# Side-chain choices in a nanobody against a gamma-glutamylcyclotransferase family protein

A lone tryptophan is the bulkiest residue of the site considered here, which also holds several tyrosines, glutamates and aliphatic side chains. The target is a gamma-glutamylcyclotransferase family protein from Candidatus Binatus sp., possibly one domain of it, and the binder is a nanobody (VHH).

Target sequence: MRRYGVAAVTILDNGDELLFVYGTLMNPAERVILLGRPIDASPGRIAGYARGRKRHYFIAKQADAVTDGAILEGLSARELAILDQYEEVPALYTRERIEVLAADGRKIECWIYLPTSWAKD

Starting nanobody: QGQLVESGGGLVQPGGSLRLSCADAGDNFSRYSMAWYRQAPGKERELVARILVTGLTYYADFVKGRFTISRDNAKSTLYLQMNSLKPEDTAMYYCARQLGLQGDEPYWGQGTRVTVSA

Folding the sequences together gives this model.
Amino acid sequence: MRRYGVAAVTILDNGDELLFVYGTLMNPAERVILLGRPIDASPGRIAGYARGRKRHYFIAKQADAVTDGAILEGLSARELAILDQYEEVPALYTRERIEVLAADGRKIECWIYLPTSWAKD
Amino acid sequence: QGQLVESGGGLVQPGGSLRLSCADAGDNFSRYSMAWYRQAPGKERELVARILVTGLTYYADFVKGRFTISRDNAKSTLYLQMNSLKPEDTAMYYCARQLGLQGDEPYWGQGTRVTVSA
């Protein structure tokens, strides 16, 4: 049985969840396909993590590093559950809390998907 | 670069069908999320379809039920069945491999050309 993406026809969820993204989800078109609606984003930065690549791309703790990305705004709990499925939680990623430096200088607590030890091999 | 090899592209008339294949010569095919992207001349590369490790599938709106993504883990091969092809489907089609969606860049194949014209 084929599926035509996430069924977003009746999306009425309005939430206050913030998610910091640093990869494919920085692309607005990818967000629309996954969630069925545009998601607002603004620049953000996290300290203590660096992008790396061995056999695939990953992010890992590195004390003096900074990683730029985007803060996705207005996500509902239902939308986070959908993203958990896309990120294959908990096998490949865990969803955790992180402090993000916003473009205006505010420090904002956001969700983040961080790779498990298996995903960093 | 030789780890993902697309095939099955070609010239086809409007309304026709093609089946694209993407063979993954690497190990651990079954652990990756796989996708097809396309890039038409003068346009940005765009997602066509994605299939997760779990088998769940997602399609861009322009597909409108015409394409089906599937995978065969035993053969380490990703497929795209393309039916009811239109001239606007003309593009290079790329296989993509990712471990989740947080990477900066998918691992790309070299692409296979699809041309839909009378």
């Amino acid at each position: 049985m084929r599926r035509y993406g996430v069924a977003a026809v009746t999306i009425l969820d309005n939430g206050d969840e913030l998610l910091f993204v640093y990869g494919t989800l920085m692309n607005p078109a990818e967000r629309v396909i996954l969630l069925g609606r545009p998601i607002d984003a603004s620049p953000g930065r996290i300290a203590g993590y660096a992008r790396g690549r061995k056999r695939h791309y990953f992010i890992a703790k590195q004390a003096d590093a900074v990683t730029d990305g985007a803060i996705l705004e207005g996500l509902s709990a239902r939308e986070l559950a959908i993203l958990d499925q896309y990120e294959e939680v908990p096998a490949l990623y865990t969803r955790e809390r992180i402090e993000v430096l916003a473009a205006d200088g505010r420090k904002i607590e956001c969700w983040i998907y961080l790779p498990t030890s298996w995903a960093k091999d | 670069q030789g780890q993902l090899v697309e095939s099955g592209g070609g010239l086809v008339q409007p309304g026709g069908s093609l089946r694209l294949s993407c063979a993954d010569a690497g190990d651990n095919f079954s652990r990756y999320s796989m996708a097809w992207y396309r890039q038409a001349p003068g346009k940005e590369r765009e997602l066509v379809a994605r299939i997760l490790v779990t088998g769940l599938t997602y399609y861009a709106d322009f597909v409108k039920g015409r394409f089906t993504i599937s995978r065969d883990n035993a053969k380490s091969t990703l497929y795209l069945q393309m039916n009811s092809l239109k001239p606007e489907d003309t593009a290079m089609y790329y296989c993509a491999r990712q471990l989740g969606l947080q990477g900066d860049e998918p691992y790309w194949g070299q692409g296979t050309r699809v041309t839909v014209s009378a």

All structures and outcomes are computed predictions, untested by experiment. Numbering runs sequentially along each chain and follows no antibody scheme. Each candidate is made from, and compared with, the working design, meaning the best so far.

## 1. V53K and Q102E

With V53K in CDR2 and Q102E in CDR3, predicted binding is improved. The starting nanobody has no reliable placement on the target, whereas this candidate settles into one. Its Lys53 forms a salt bridge with target Glu88 and lies against Tyr86, hydrogen bonding to that residue's backbone.

Binder Glu102 nestles against target Val21, Gly23 and Leu25 and hydrogen bonds to the backbone of Tyr22, Gly23 and Leu25. Here a loop runs into a helix, and exposed backbone NH groups plausibly suit a carboxylate. Either replacement may contribute, and both enter the working design.

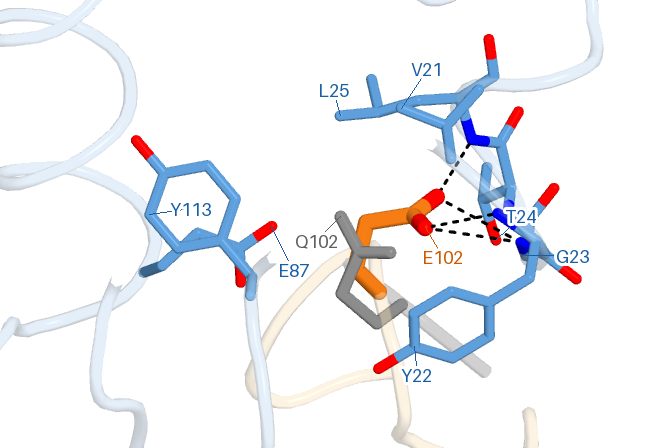
Q102E, with the old side chain gray, the new one orange, and target residues including Tyr22, Gly23 and Leu25 blue. Here and below, any dashes link polar atoms that lie close in one sampled model; the text counts only contacts that most of the models share.

## 2. S33G and E102Y

The candidate carrying S33G in CDR1 and E102Y is predicted to bind far more weakly. No dependable pose remains. Binder Ser33 only grazes target Tyr86, so the likelier cause is exchanging the backbone-binding carboxylate for a large, neutral ring.

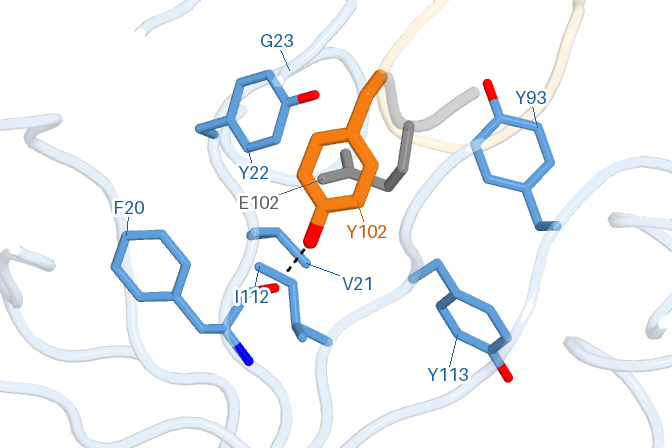
E102Y beside target Val21, Tyr22, Gly23, Tyr93 and Tyr113.

## 3. S33A and E102Q

After S33A and E102Q, predicted binding is reduced. Binder Ala33 makes no steady contact, and Gln102 hydrogen bonds to target Glu87 in place of the backbone around Gly23. The nanobody shifts, gaining contacts with target Lys54, Arg55 and His56 but losing the salt bridge from its Arg31 to target Glu88. Glutamine is about the size of glutamate, which suggests that charge matters.

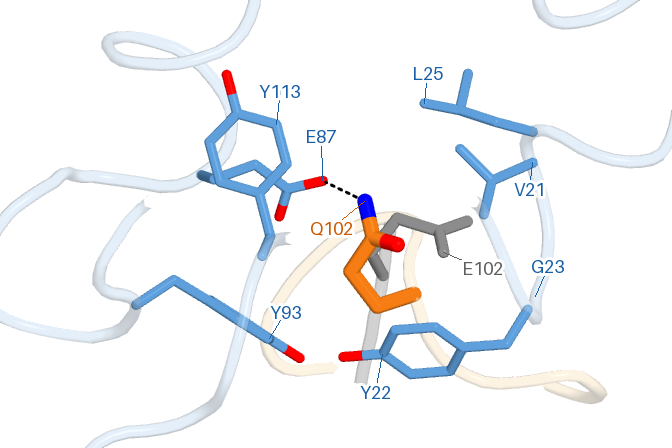
E102Q among target Tyr22, Gly23, Leu25 and Glu87.

## 4. L52T and Y58V

L52T and Y58V shrink two CDR2 side chains, and the modelled interface improves. Binder Leu52 touches target Ile33, Leu34 and Tyr86, while Thr52 keeps only Tyr86. Binder Val58 rests on target Ile33 and Tyr86, where the tyrosine met Ala29 and Ile33.

Framework Leu47 now reaches target Glu30 and Ile33, although binder Arg31 loses its salt bridge and Lys53 its hydrogen bond. The smaller pair may let the nanobody sit better against this helix. Both replacements are carried forward.

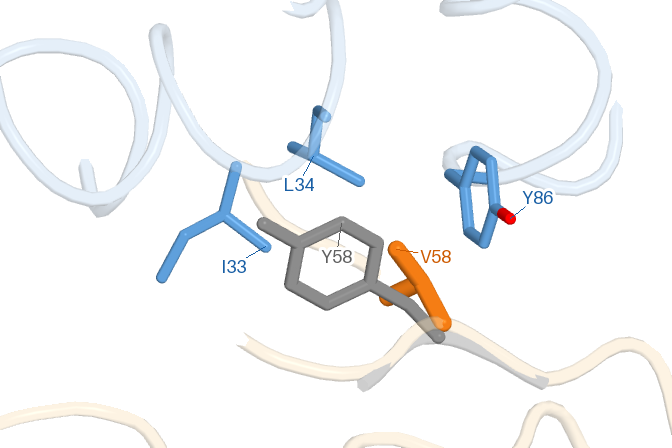
Y58V with target Ile33, Leu34 and Tyr86, the old binder laid onto the new pose.

## 5. E102M and D104W

Combining E102M with D104W greatly reduces predicted binding. Binder Met102 still contacts target Tyr22, Leu25 and Tyr113, but makes none of the glutamate's hydrogen bonds. Binder Trp104 lies against target Arg51 and Tyr57, whereas Asp104 touches Phe58. Nonpolar bulk apparently cannot repay the lost polar contacts.

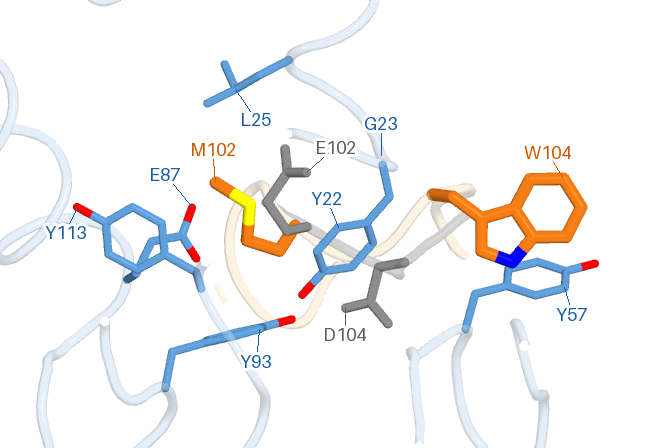
E102M and D104W near target Tyr22, Leu25, Tyr57 and Tyr113.

## 6. S33A, K53S, L99F and D104S

With S33A, K53S, L99F and D104S, the nanobody is predicted to bind more tightly. Its Ser53 hydrogen bonds to target Glu88, which the lysine by now merely touches. Binder Ser104 gives up the aspartate's contact with target Phe58 and bonds through its backbone to Tyr93.

Like the leucine before it, binder Phe99 lies against target His56 and Trp118 and makes a backbone hydrogen bond to Tyr93. Binder Ala33 has no lasting contact. The new hydrogen bonds may explain the gain, but no replacement is isolated. All four join the working design.

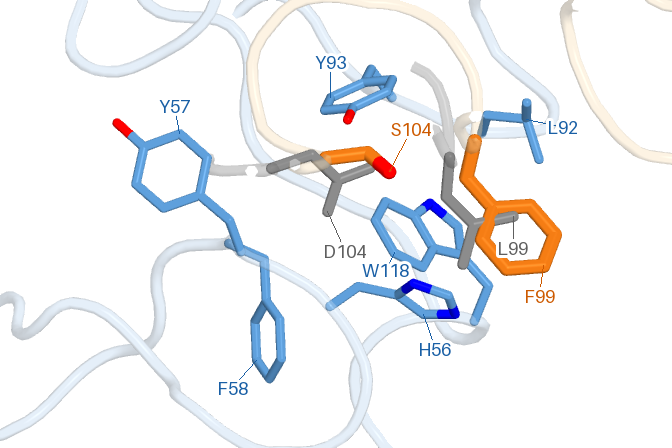
L99F and D104S with target His56, Phe58, Tyr93 and Trp118.

## 7. E102I and G103Y

Under E102I and G103Y, the modelled interface deteriorates sharply. Binder Ile102 still touches target Val21 and Leu25, but its side chain cannot hydrogen bond. Binder Tyr103 contacts target Tyr22 and Tyr93 while losing the glycine's backbone bonds to Phe58 and Tyr93. Both positions trade hydrogen bonds for packing, which seems a poor exchange here.

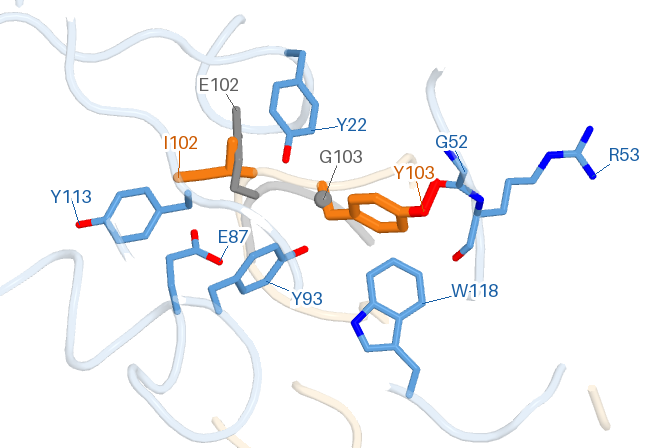
E102I and G103Y among target Tyr22, Glu87, Tyr93 and Tyr113.

## 8. V58I, Y59L, F99S and L101S

V58I, Y59L, F99S and L101S together leave predicted binding much reduced, with no trustworthy pose. In the working design, Leu101 fits among target Thr24, Leu25, Tyr86 and Glu87, and binder Phe99 covers target His56 and Trp118. Serines would remove much of that nonpolar surface. This probably matters more than the CDR2 replacements near target Ile33.

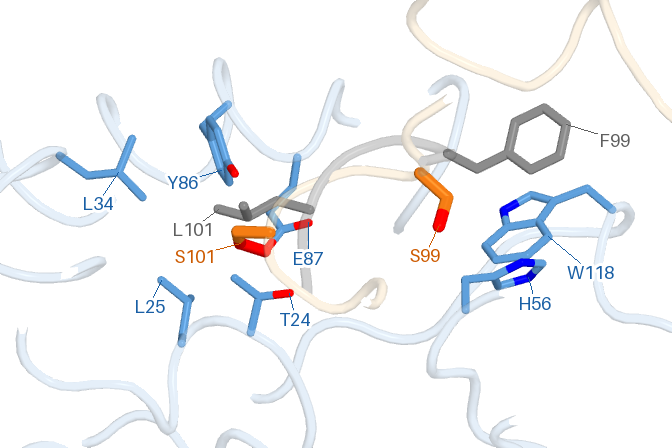
L101S and F99S with target Leu25, His56, Tyr86 and Trp118.

## 9. L56P and G103R

The candidate with L56P and G103R is predicted to bind much more weakly. Binder Pro56 keeps the leucine's contact with target Gln85 but loses Tyr86. Binder Arg103 reaches target Arg55 and Tyr57, and its backbone pairs with Thr24 in place of Phe58. Neighbouring Glu102 loses some contacts too, suggesting that a side chain at binder position 103 distorts the loop.

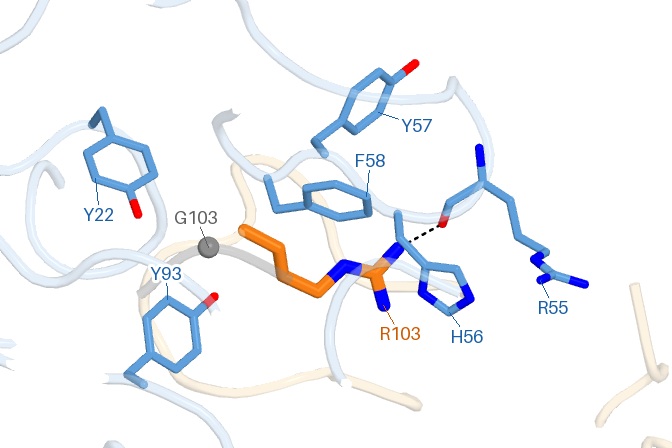
G103R beside target Arg55, Tyr57, Phe58 and Tyr93.

## 10. R50K and E102H

R50K and E102H bring a large reduction in predicted binding. Binder Lys50 preserves the arginine's salt bridge to target Glu30, so suspicion falls on binder His102. Its ring meets many of the glutamate's neighbours and hydrogen bonds to target Glu87, but the bonds to the target backbone from Tyr22 to Leu25 disappear. Binder Gly103 and Ser104 also lose backbone bonds.

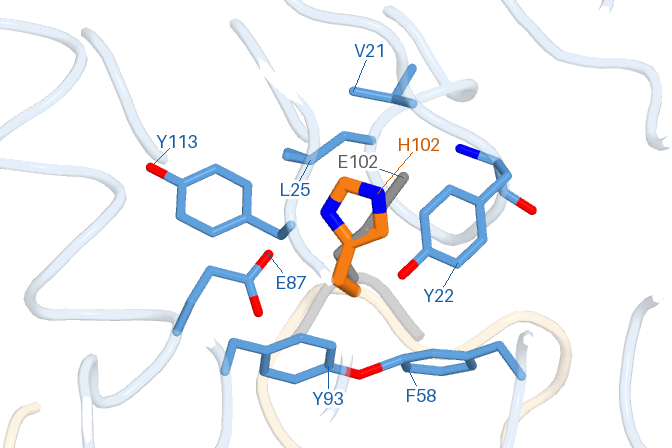
E102H among target Val21, Tyr22, Leu25 and Glu87.

## 11. E102N and S104I

With E102N and S104I, the modelled interface deteriorates. Binder Asn102 still bonds to the backbone of target Tyr22, but not to Gly23, Thr24 or Leu25, plausibly because it is shorter and neutral. Binder Ile104 exchanges the serine's bond to target Tyr93 for contact with Arg51 and Tyr57, including a backbone pairing with the latter. These contacts may soften the loss.

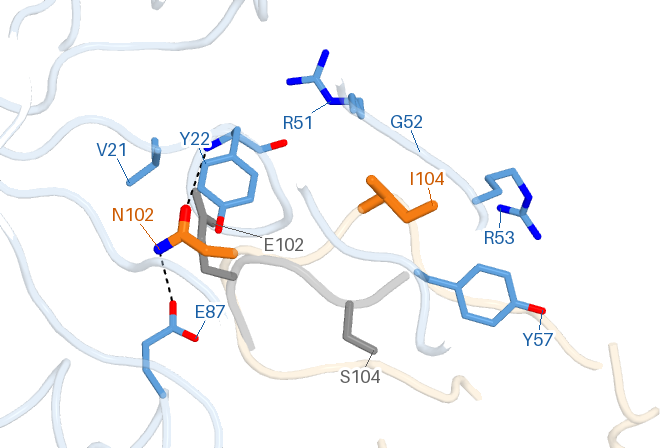
E102N and S104I near target Tyr22, Arg51, Tyr57 and Glu87.

## 12. R50K, Q98L, G100Y and S104W

This candidate combines R50K, Q98L, G100Y and S104W, and is predicted to bind far more weakly. Its placement is too uncertain for new contacts to explain why. Leucine cannot reproduce the hydrogen bond from binder Gln98 to target Thr24. Binder Gly100 lies close to target Tyr86, Glu87, Leu92 and Tyr93, where a tyrosine may not fit.

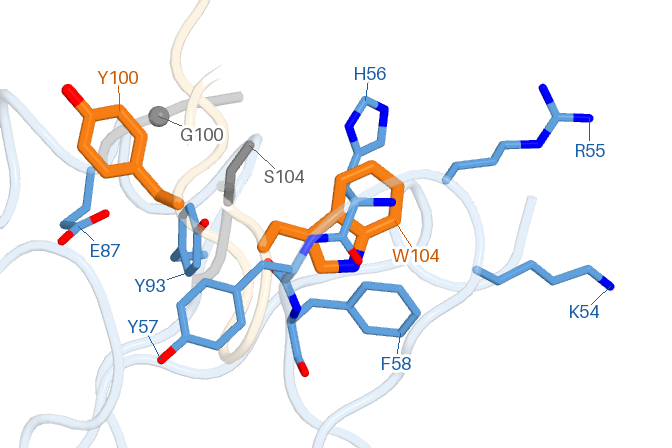
G100Y and S104W laid onto the working design's pose, near target Tyr57, Phe58, Glu87 and Tyr93.

## 13. S53R, T57W, F99R and G103Y

After S53R, T57W, F99R and G103Y, predicted binding falls steeply, and no convincing pose emerges. In the working design, these positions hydrogen bond to target Glu88, Tyr86, Tyr93 and Phe58, respectively. Most of those bonds use the binder's backbone, so larger side chains may prevent the close approach they need.

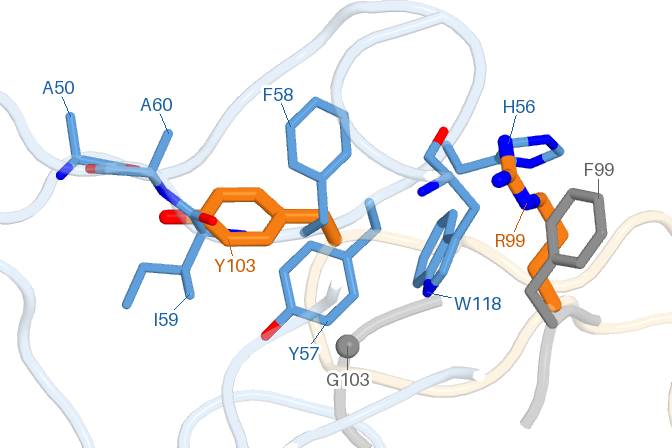
G103Y and F99R overlaid on the working design's pose, with target His56, Tyr57, Phe58 and Trp118.

## 14. V58I and G100D

V58I and G100D make the modelled interface deteriorate markedly. Binder Ile58 keeps the valine's contacts with target Ile33, Leu34 and Tyr86. Binder Asp100 gains a hydrogen bond to target Tyr93 but brings negative charge close to Glu87, while binder Phe99 and Glu102 lose hydrogen bonds. Repulsion or crowding where glycine sat is the likelier cause.

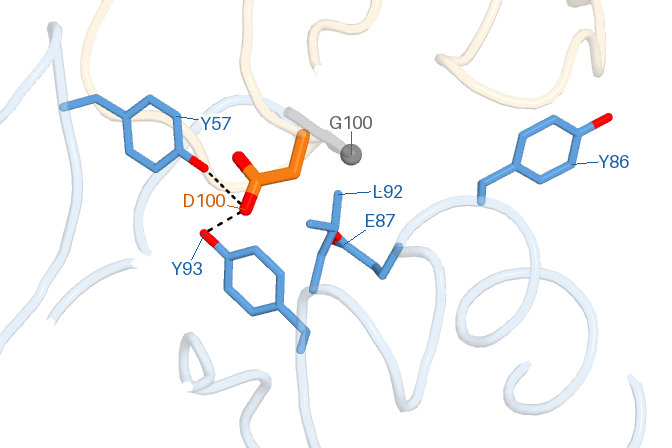
G100D beside target Tyr86, Glu87, Leu92 and Tyr93.

## 15. T52N and F99M

With T52N and F99M, predicted binding is essentially unchanged. Binder Asn52 trades contact with target Tyr86 for contact with Glu88 and a hydrogen bond to the Gln85 backbone. Binder Met99 loses target His56 but retains Trp118 and the backbone bond to Tyr93, so an aromatic ring appears dispensable. The working design stays as it is.

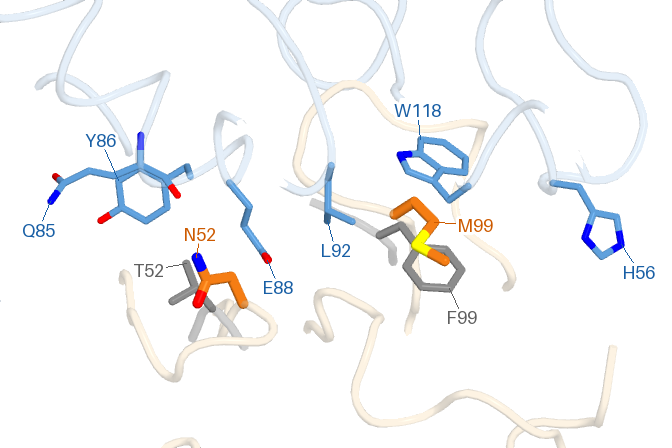
F99M and T52N with target His56, Gln85, Glu88 and Trp118.

## 16. L56H and F99S

The pair L56H and F99S strongly reduces predicted binding. The new histidine hydrogen bonds to target Gln85 but lacks the leucine's contact with Tyr86. Binder Ser99 keeps its backbone bond to target Tyr93 yet touches neither His56 nor Trp118 on the target. Set beside the tolerated methionine, this suggests that covering the tryptophan matters, though L56H may share the blame.

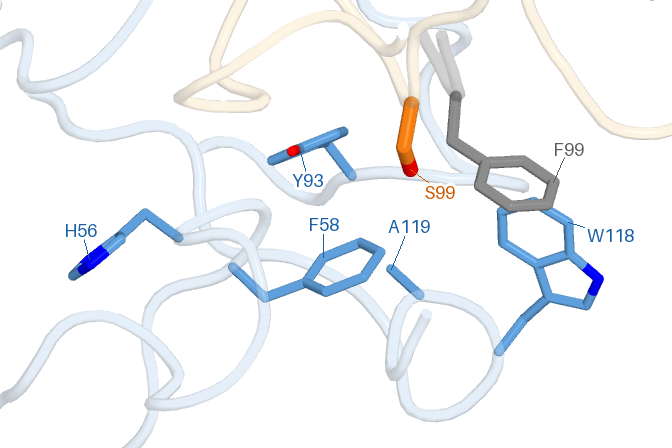
F99S near target His56, Tyr93 and Trp118.

## 17. S53Y, G100E, S104M and E105S

Given S53Y, G100E, S104M and E105S, the nanobody is predicted to bind far more weakly. It finds no settled position, so explanations are tentative. Binder Tyr53 may disrupt the serine's bonds to target Glu88, and binder Glu100 would again put an acid near target Glu87. Binder Glu105 has no steady contact to lose.

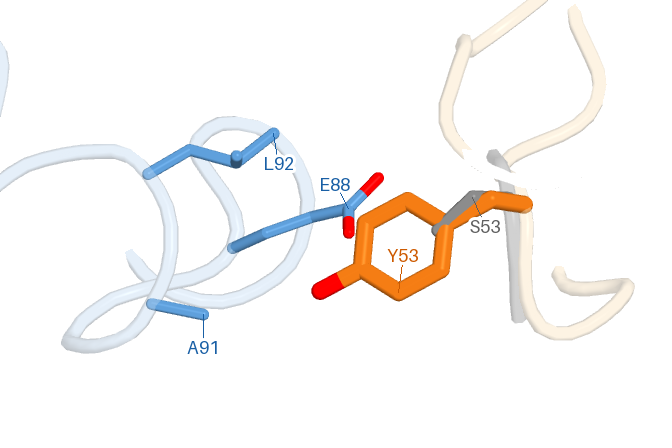
S53Y superimposed on the working design's pose, beside target Glu88, Ala91 and Leu92.

## 18. Q98F and E102Q

With Q98F and E102Q, the modelled interface deteriorates greatly. Binder Phe98 only brushes target Thr24, to which the glutamine hydrogen bonds. Binder Gln102 bonds to target Glu87 and the Tyr22 backbone, but releases Gly23, Thr24 and Leu25. Binder Gly103 and Ser104 lose their backbone bonds as well, so the disturbance appears to spread along CDR3.

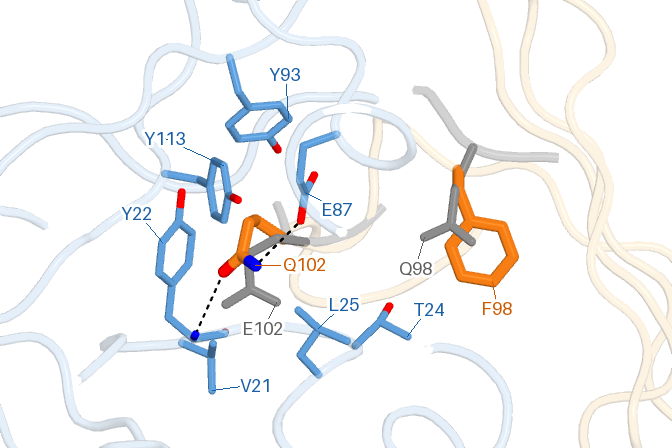
E102Q and Q98F among target Tyr22, Thr24, Leu25 and Glu87.

## What this target wants from a binder

Candidate 6 is the best overall, differing from the start by S33A, L52T, V53S, Y58V, L99F, Q102E and D104S. It is predicted to bind far more tightly than the start, with moderate confidence in its modelled interface.

Final sequence: QGQLVESGGGLVQPGGSLRLSCADAGDNFSRYAMAWYRQAPGKERELVARITSTGLTVYADFVKGRFTISRDNAKSTLYLQMNSLKPEDTAMYYCARQFGLEGSEPYWGQGTRVTVSA

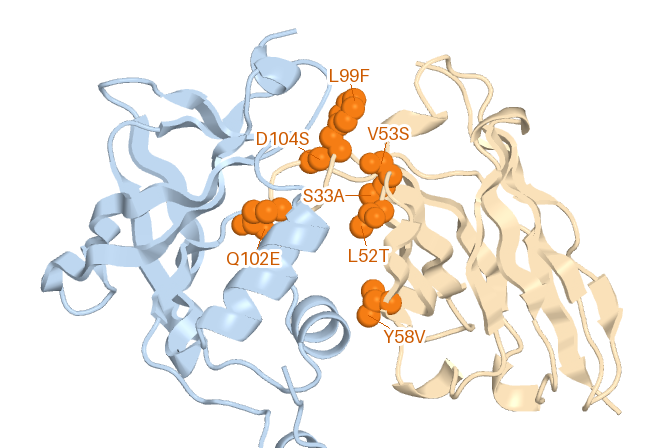
The whole final complex, with the target pale blue, the binder pale orange, and side chains that differ from the start as orange spheres.

Because replacements always come in groups, preferences at single positions are inferences. Most consistently, the predictions favor glutamate at binder position 102, bonding to the target backbone from Tyr22 to Leu25 despite the nearby charge of Glu87. Around it in CDR3, they favor glycines at 100 and 103, leucine at 101, glutamine at 98 and serine at 104. Position 99 suits a sizeable hydrophobic side chain, such as phenylalanine or methionine, against target Trp118.

In CDR2, the predictions favor compact polar residues at 52 and 53 near target Tyr86 and Glu88, leucine at 56 against Tyr86, and valine at 58 against Ile33 and Leu34. Binder Arg50 and framework Tyr37 supply polar partners for target Glu30, while framework Leu47 and Ala60 rest on target Ile33.

The predictions disfavor neutral substitutes for binder Glu102, acids at 100, bulky residues at either CDR3 glycine, and serine in place of the loop's hydrophobic side chains.